Designing a nanobody against an archaeal NusA-like factor

How can a binder cover oily side chains when charged ones sit right beside them? Burying nonpolar surface is usually favorable, but taking water away from a charge is costly unless a polar partner replaces it. That is the problem posed by a largely helical site on the archaeal NusA-like transcription termination signal-binding factor. All structures and outcomes here come from calculation, and none from experiment.

Target sequence: MTKLNNEEIKLMMFLQDATKAAIRDVYDDGKTIAVVVAEGDVGKIIGPGGKIINNLKKKLKKDIIVIEWHEQLERFISNIFAPIKVNVIIEGETAKVISTPEERKYLIGRGGSKIKLAKILVERNFRKLEIRV

Starting nanobody (VHH) sequence: QVQLQESGGGLVQAGGSLRLSCAASGTPISKKIMGWYRQAPGKQREWVAGITRSGITGYADFVKGRFTISRDNAKNTVFLQMNSLKPEDTAVYYCNRVVPPGLEPPGPWGKGTQVTVSS

The two are predicted to dock like this:
């Protein structure tokens, strides 16, 4: 279950205050903050031309990734990889993420960082899964 | 220029209640995320509660539903209603801005208000 620690609670308060977005989860790995926002609220964090999110990155001195919430697991996983459009198939304890070969490196991320983040967010909000690209 | 005056502390039996106040001057708190902190003897100051400009509240995990933060922007004042007090809540309580993780609230700090909870 998603139980926020005190630092995550403060971060959530700051982000909600700055953006007016409804935020469902935050996760900070030390370099990057992942923000899970309510459906329809991504634009409130991004802002026109990325203006809002870029200001937040400066203030927080970290990269920020915005994930749109969805109640269906497959769509939530797909949203983690936005703007790249992927097809997600759940088989047992594995989620297969299907895209073009050209997009595959972007789904994996530097050092597997995107996949690791996806696993963490899925576990925090749904259940533990392996994620395969 | 900015001054923060905490009040409302005192000695109370375990299970009791106190209401803390923080009167601010020199800056409108309506434009700030405000919070309460506490410091027990020999320990570092720790965040207790926060309230956003729009009234969204957040609490440290040890609060467990016992405290309620509120604000009155017209009086430039922040409050902390403390119920079901425990001896481990004994500390000096301070108000200040809530800042992002990893940063310190900029001074000044007020003198704080002593809360002592006896068993």
């Amino acid at each position: 279950m998603t139980k926020l620690n005190n630092e995550e609670i403060k971060l959530m308060m700051f982000l909600q205050d700055a953006t007016k977005a409804a935020i469902r989860d935050v996760y900070d790995d030390g370099k990057t903050i992942a923000v899970v926002v309510a459906e329809g609220d991504v634009g409130k964090i991004i802002g026109p031309g990325g203006k809002i999110i870029n200001n937040l990155k400066k203030k927080l001195k970290k990269d920020i990734i915005v994930i749109e919430w969805h109640e269906q697991l497959e769509r939530f996983i797909s949203n983690i990889f936005a703007p790249i459009k992927v097809n997600v198939i759940i088989e047992g304890e594995t989620a297969k993420v299907i895209s073009t070969p050209e997009e595959r490196k972007y789904l994996i991320g530097r050092g597997g960082s995107k996949i690791k983040l996806a696993k963490i967010l899925v576990e925090r909000n749904f259940r533990k899964l392996e994620i395969r690209v | 220029q900015v001054q923060l005056q905490e009040s409302g502390g005192g000695l109370v039996q375990a299970g009791g209640s106190l209401r803390l106040s923080c009167a601010a001057s020199g800056t409108p708190i309506s434009k700030k995320i405000m919070g309460w902190y506490r410091q027990a003897p020999g320990k570092q100051r720790e965040w207790v509660a926060g309230i956003t400009r729009s009234g969204i509240t957040g609490y440290a995990d040890f609060v467990k539903g016992r405290f309620t933060i509120s604000r009155d922007n017209a009086k430039n004042t922040v409050f902390l209603q403390m119920n079901s007090l425990k001896p481990e809540d004994t500390a000096v309580y301070y108000c200040n801005r809530v800042v992002p993780p990893g940063l310190e609230p900029p001074g000044p700090w007020g003198k704080g208000t002593q809360v002592t909870v006896s068993s």

Numbering is sequential along each chain and follows no antibody scheme. At the start, the binder's framework Trp47 lies against target Asn6, Ile9, Lys10 and Met13. Its CDR1 and CDR2 loops gather around target Asp17, while CDR3 reaches from Glu7 to Leu60. Each mutant is compared with the baseline, the best design so far.

1. What does L103M do in CDR3? Predicted binding is about the same, so the baseline stays. The binder's Leu103 has no steady contact, and the more flexible methionine only grazes target Lys59, apparently too lightly to matter.

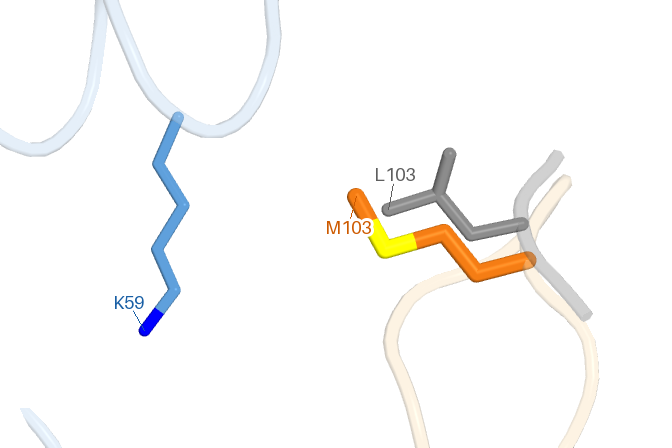
L103M beside target Lys59, with the old side chain gray, the new one orange and target residues blue. Only one of the repeated predictions is pictured each time, with dashes for its possible hydrogen bonds; the text follows the consensus of the predictions, so the two can differ.

2. How does P100Q, also in CDR3, fare? The modelled interaction gets weaker. The binder's Pro100 rests on target Phe14 and Leu60, whereas glutamine hydrogen-bonds to the backbone of Lys59. Its neighbors adjust: Pro101 trades target Glu7 for Leu60, and the Gly102 backbone bonds to Glu7. These polar gains probably cannot repay the loss of a rigid ring on nonpolar surface.

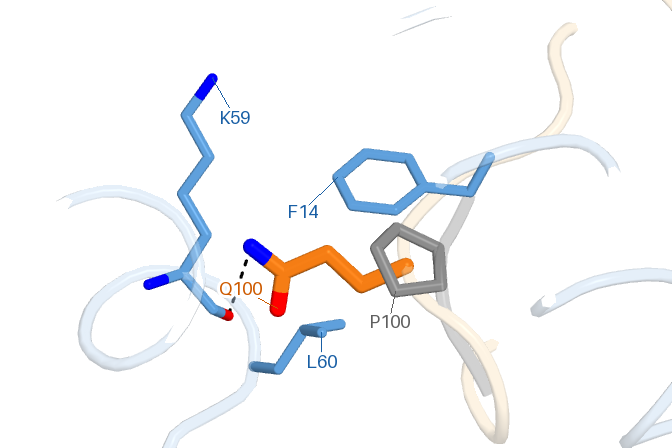
P100Q with target Phe14, Lys59 and Leu60.

3. What if G50P in CDR2 is paired with G102N in CDR3? Predicted binding is far weaker. The binder's Gly50 and Gly102 only brush target Met13 and Glu7, respectively, yet the mutant has no reliable placement on the target. Glycine may supply needed room or flexibility, but either substitution could be responsible.

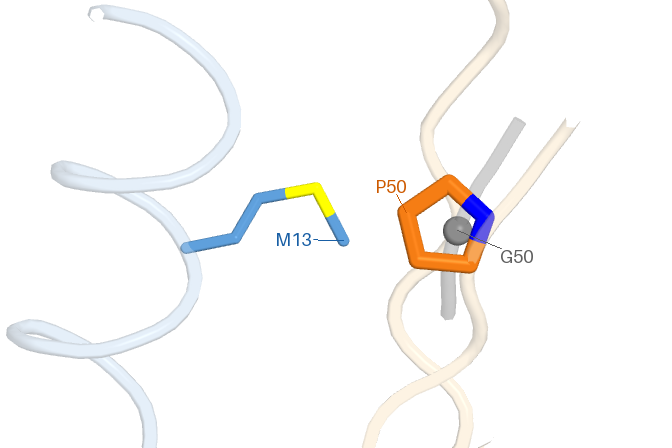
G50P with target Met13.

4. Can CDR2 take G50Y and G58V together? The calculation strongly disfavors the pair. Both binder glycines lie at the edge of target Met13, with Gly58 also near Ile9, and no convincing complex emerges without them. Added bulk may crowd the target helix.

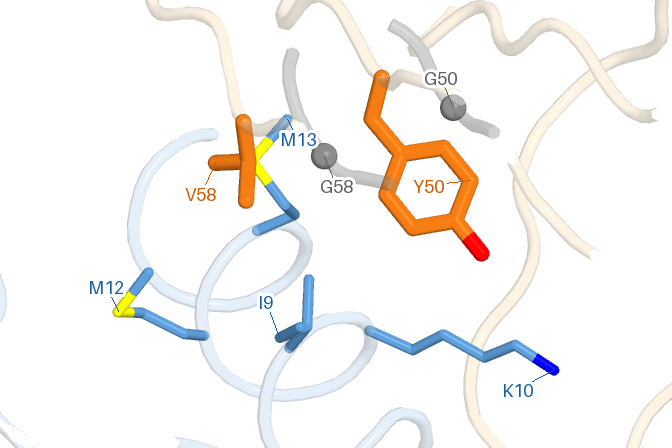
G50Y and G58V with target Ile9, Lys10, Met12 and Met13.

5. And G50E by itself? It comes out far behind in the prediction, again without a trustworthy binding position. This isolates binder position 50, next to target Met13. Since proline, tyrosine and glutamate differ so much, the simplest inference is that there is little room for a side chain here.

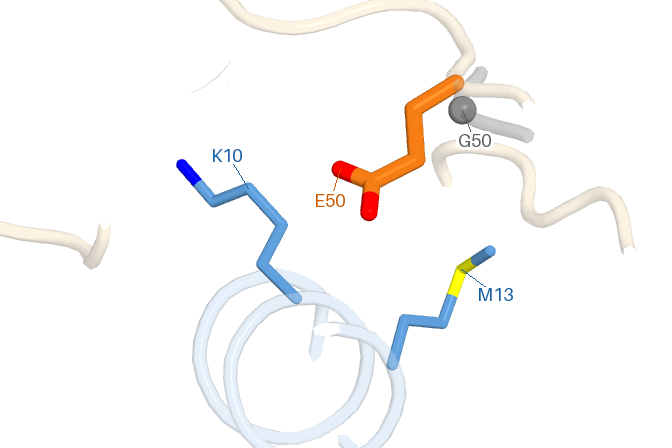
G50E with target Lys10 and Met13.

6. What comes of T52L in CDR2 with P100A in CDR3? The modelled interaction gets much weaker. In the baseline, the binder's Thr52 meets target Met13 and Asp17, and Pro100 covers Phe14 and Leu60. The mutant cannot be placed with confidence, so a poorly fitting leucine cannot be told apart from a missing proline ring.

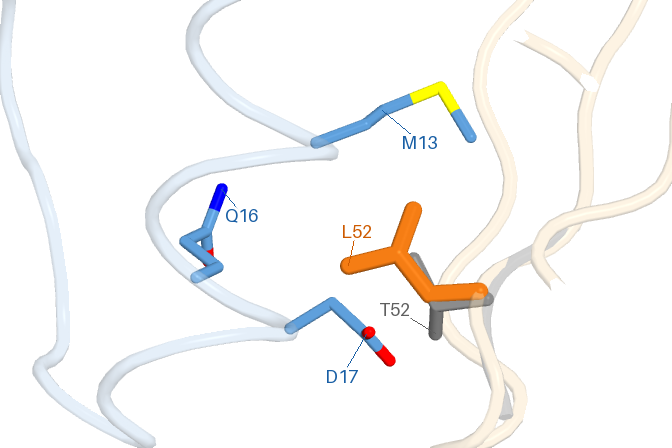
T52L, laid onto the baseline's pose, with target Met13, Gln16 and Asp17.

7. How about Y59F in CDR2 with G102Y in CDR3? The pair is predicted to strengthen binding and becomes the baseline. Binder position 59 stays marginal, brushing target Ile9 but no longer Asn6. Where Gly102 hardly reached Glu7, tyrosine lies against target Leu11, Asp28, Ile33, Leu60 and Lys62 and hydrogen-bonds to Asp28. A ring with a polar tip suits such mixed surroundings and plausibly explains the gain, though neither substitution is tested alone.

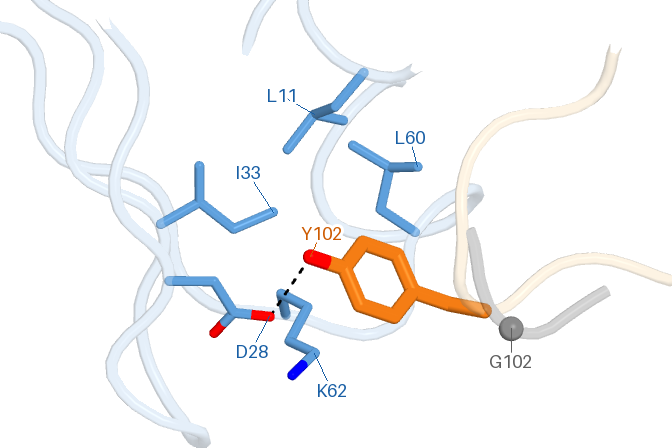
G102Y with target Leu11, Asp28, Ile33, Leu60 and Lys62.

8. What happens with T52I and S54F, both in CDR2? Predicted binding is far weaker. The binder's Thr52 sits on target Met13 and Asp17, and Ser54 skims Asp17, but the mutant finds no dependable pose. Two larger nonpolar groups near that carboxylate may crowd it or deprive it of water.

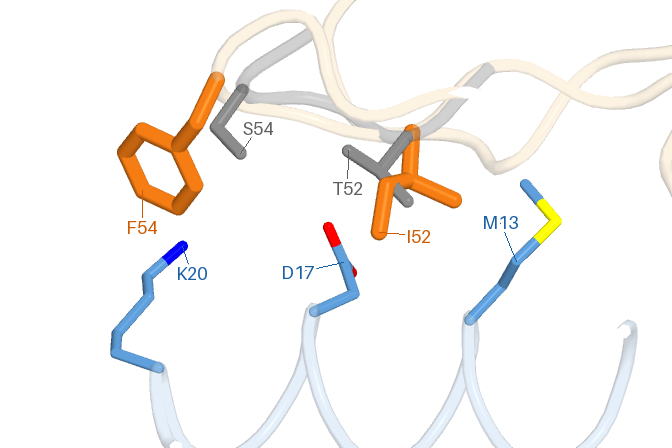
T52I and S54F, laid onto the baseline's pose, with target Met13, Asp17 and Lys20.

9. What if T52I is combined with L103M instead? This mutant comes out ahead in the prediction, and both substitutions are carried forward. The binder's Ile52 keeps target Met13 and Asp17 and adds Gln16. Met103 settles on target Phe14, Lys59 and Leu60, where leucine only grazed Lys59, although the binder's Tyr102 slips off target Leu11 and Ile33. L103M made little difference before Tyr102 arrived but now touches more, so either substitution may contribute. With Ile52 tolerated, Phe54 looks the likelier liability in the previous mutant.

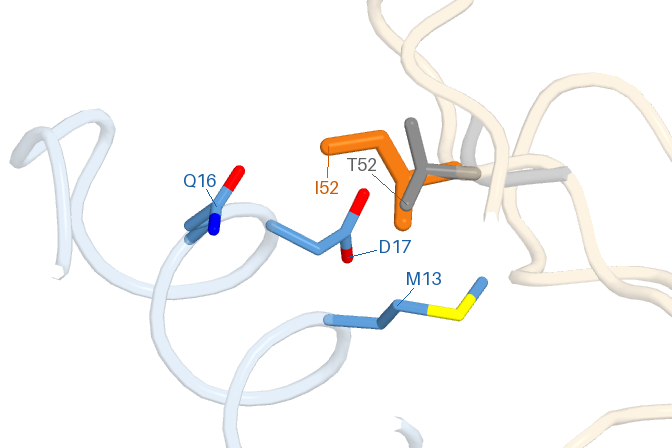
T52I with target Met13, Gln16 and Asp17.

10. Where do I52S and P100V lead? The modelled interaction gets weaker. The binder's Ser52 hydrogen-bonds to target Asp17 but gives up Met13 and Gln16, while Val100 keeps Leu11 and Phe14 but loses Leu60. Binder Ser54 also bonds to Asp17 and Ile56 meets Gln16, yet the binder's Ile33, Trp47 and Asp61 lose touch with target Asp17, Met13 and Asn6, respectively. The new hydrogen bonds seem a poor exchange for so much packing.

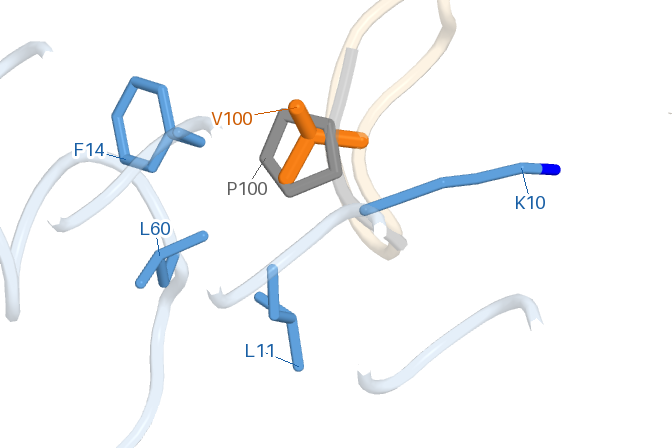
P100V with target Lys10, Leu11, Phe14 and Leu60.

11. How does CDR3 respond to P100N and Y102R? The calculation disfavors them. The binder's Asn100 merely skims target Lys59 and Leu60, abandoning the proline's hold on Leu11 and Phe14. Arg102 replaces the tyrosine's hydrogen bond to target Asp28 with a salt bridge, but brings its positive charge close to Lys62. Nearby contacts shift too, with binder Met103 leaving Phe14. Repulsion and lost packing may both count.

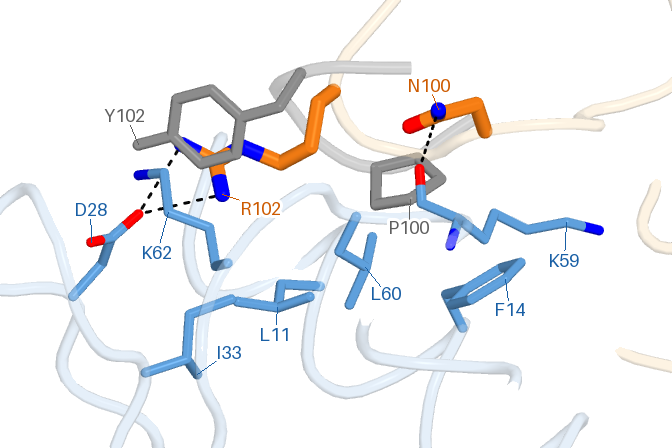
Y102R and P100N with target Leu11, Phe14, Asp28, Leu60 and Lys62.

12. Does R53K in CDR2 change anything? The prediction is essentially level, and arginine stays. Like the binder's Arg53, lysine lies against target Asp17, forms a salt bridge with it and bonds to it through the binder's backbone. A hydrogen bond to the Asp17 backbone goes, as does the contact between binder Met103 and target Lys59, but the retained charge appears to matter more.

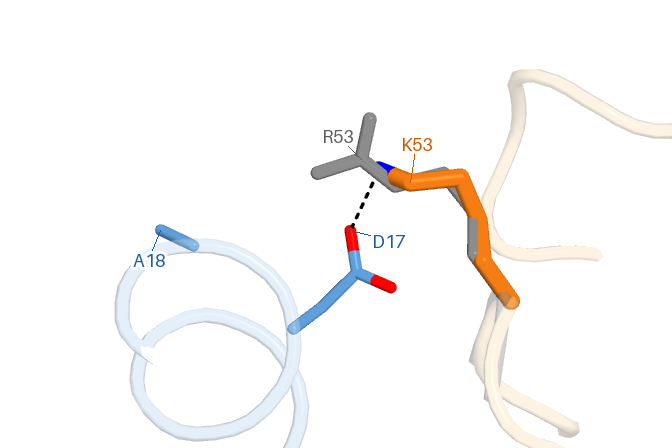
R53K with target Asp17 and Ala18.

13. What about R53T with Y102N? Together they are predicted to weaken binding greatly. The binder's Thr53 still hydrogen-bonds to target Asp17 but cannot form a salt bridge, and Asn102 makes no lasting contact where tyrosine reached Asp28 and Lys62. Binder Pro100 and Met103 also lose packing. Both ends of the interface suffer, so neither substitution can take the blame alone.

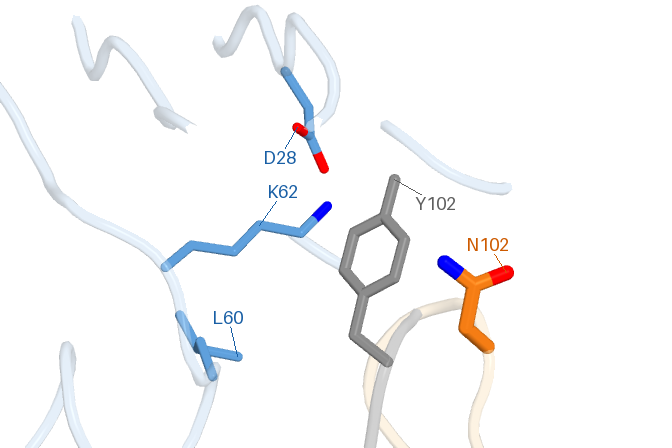
Y102N with target Asp28, Leu60 and Lys62.

14. What is the effect of I56M in CDR2? Predicted binding hardly moves, and the baseline is kept. The binder's Ile56 just reaches target Gln16, while methionine rests on both Met13 and Gln16. The contacts do not explain why this brings no gain.

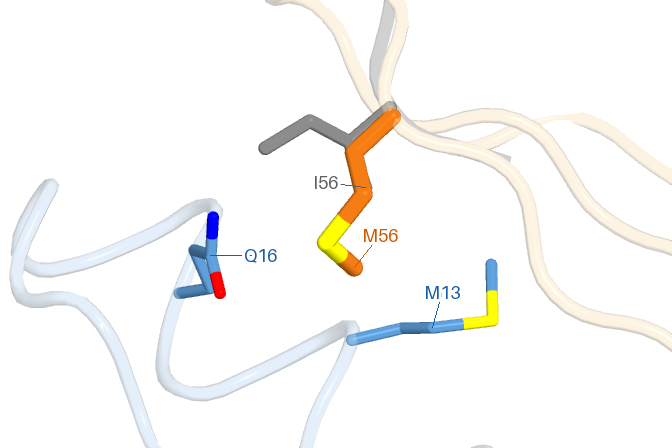
I56M with target Met13 and Gln16.

15. How do I52V and R53Q fare together? They come out far behind in the prediction. The binder's Val52 holds target Met13 and Asp17 but falls short of Gln16. Gln53 still touches Asp17, without the salt bridge or hydrogen bonds, and CDR3 loosens from target Leu11, Lys59 and Leu60. Leaving Asp17 covered without its charged partner is a likely cost, though valine may add to it.

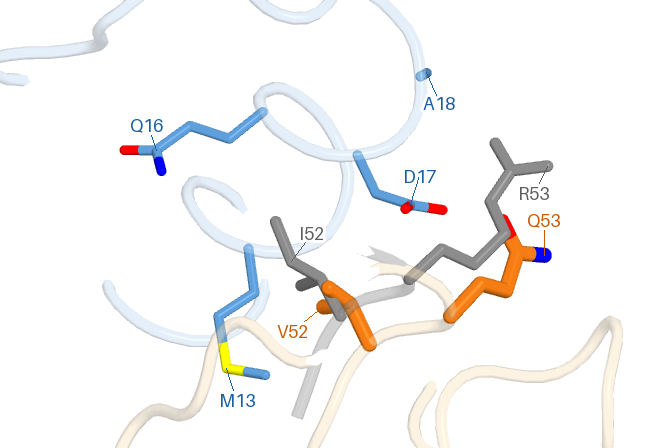
I52V and R53Q with target Met13, Gln16, Asp17 and Ala18.

16. And I52V with R53L? Again predicted binding is far weaker, this time with no credible pose. The baseline's Ile52 and Arg53 both meet target Asp17, and leucine can offer that carboxylate neither a charge nor a side-chain hydrogen bond. This fits a need for positive charge at binder position 53, although no mutant removes that charge alone.

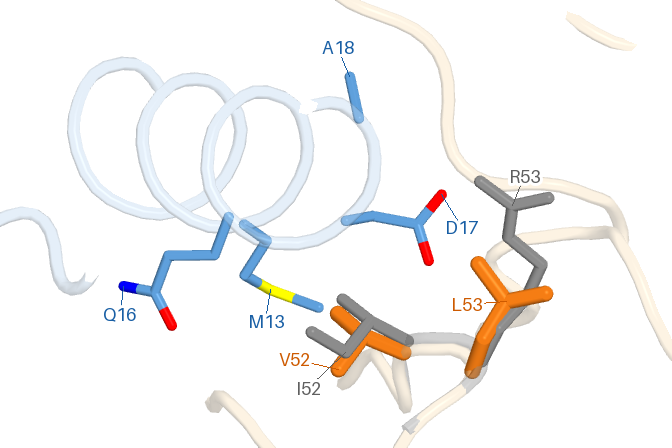
I52V and R53L, laid onto the baseline's pose, with target Met13, Gln16, Asp17 and Ala18.

17. What does P101K do in CDR3? It is favored by the calculation and joins the baseline. The binder's Pro101 rests on target Glu7 and Leu11. Lysine leaves Leu11 but stays against Glu7 and hydrogen-bonds to it through the binder's backbone. No salt bridge appears, so the benefit may come from the backbone NH that proline lacks. Binder Tyr102 also regains target Leu11 and Ile33, and Ile56 meets Gln16, while Pro100 lets go of Leu60.

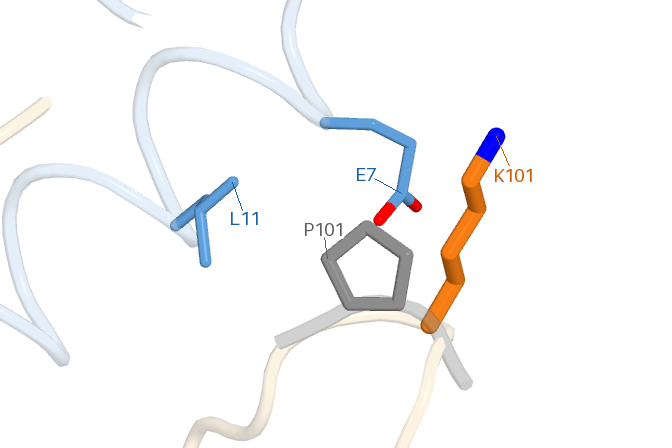
P101K with target Glu7 and Leu11.

18. What follows from I52S with Y102G? The modelled interaction gets weaker. The binder's Ser52 retains target Asp17 but not Met13 or Gln16. Gly102 only brushes target Lys59 and Lys61, giving up the tyrosine's broad packing and its bond to Asp28. Binder Pro100 recovers Leu60, but Trp47 loses Met13 and Lys101 no longer packs against Glu7. Shrinking both side chains probably leaves too much surface uncovered.

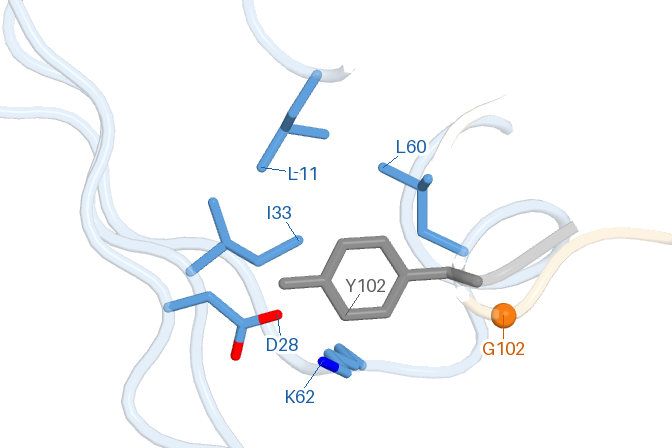
Y102G with target Leu11, Asp28, Ile33, Leu60 and Lys62.

The best design is mutant 17, which carries T52I, Y59F, P101K, G102Y and L103M. Its interface is modelled with confidence, and its predicted binding is far stronger than that of the starting nanobody.

Final sequence: QVQLQESGGGLVQAGGSLRLSCAASGTPISKKIMGWYRQAPGKQREWVAGIIRSGITGFADFVKGRFTISRDNAKNTVFLQMNSLKPEDTAVYYCNRVVPKYMEPPGPWGKGTQVTVSS

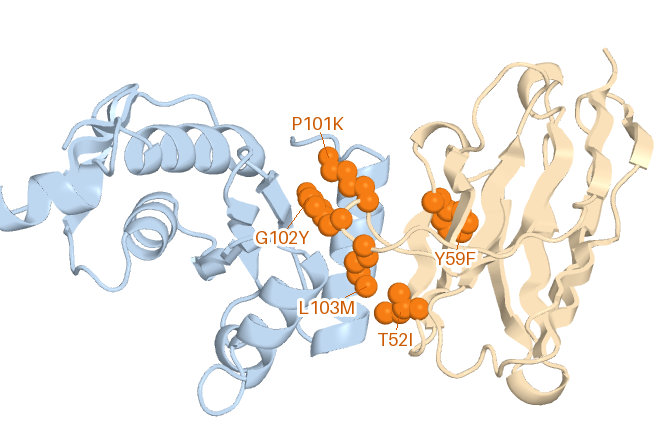
The whole final complex, with the target pale blue, the binder pale orange and side chains that differ from the start as orange spheres.

What, then, does this target want? In CDR2, the predictions favor a positive side chain, arginine or lysine, at binder position 53 facing target Asp17, beside an isoleucine at 52 spanning Met13, Gln16 and Asp17. In CDR3 they favor proline at 100 on target Leu11 and Phe14, and lysine at 101 with its backbone bonded to Glu7. The preferred design also has tyrosine at 102, covering target Leu11, Ile33 and Leu60 while bonding to Asp28, and methionine at 103 on Phe14 and Leu60. The binder's Ile33, Trp47, Asp61 and Val98 complete the interface along the target helix, though they are never varied.

The predictions argue against replacing the binder's Gly50 or putting a polar side chain at 100. With less certainty, because these substitutions come in pairs, they also disfavor a neutral residue at 53, a bulky ring at 54, smaller residues at 52 and 102, and a positive charge at 102 beside target Lys62. Throughout, polar contacts tend to be favored when the nonpolar packing around them is preserved.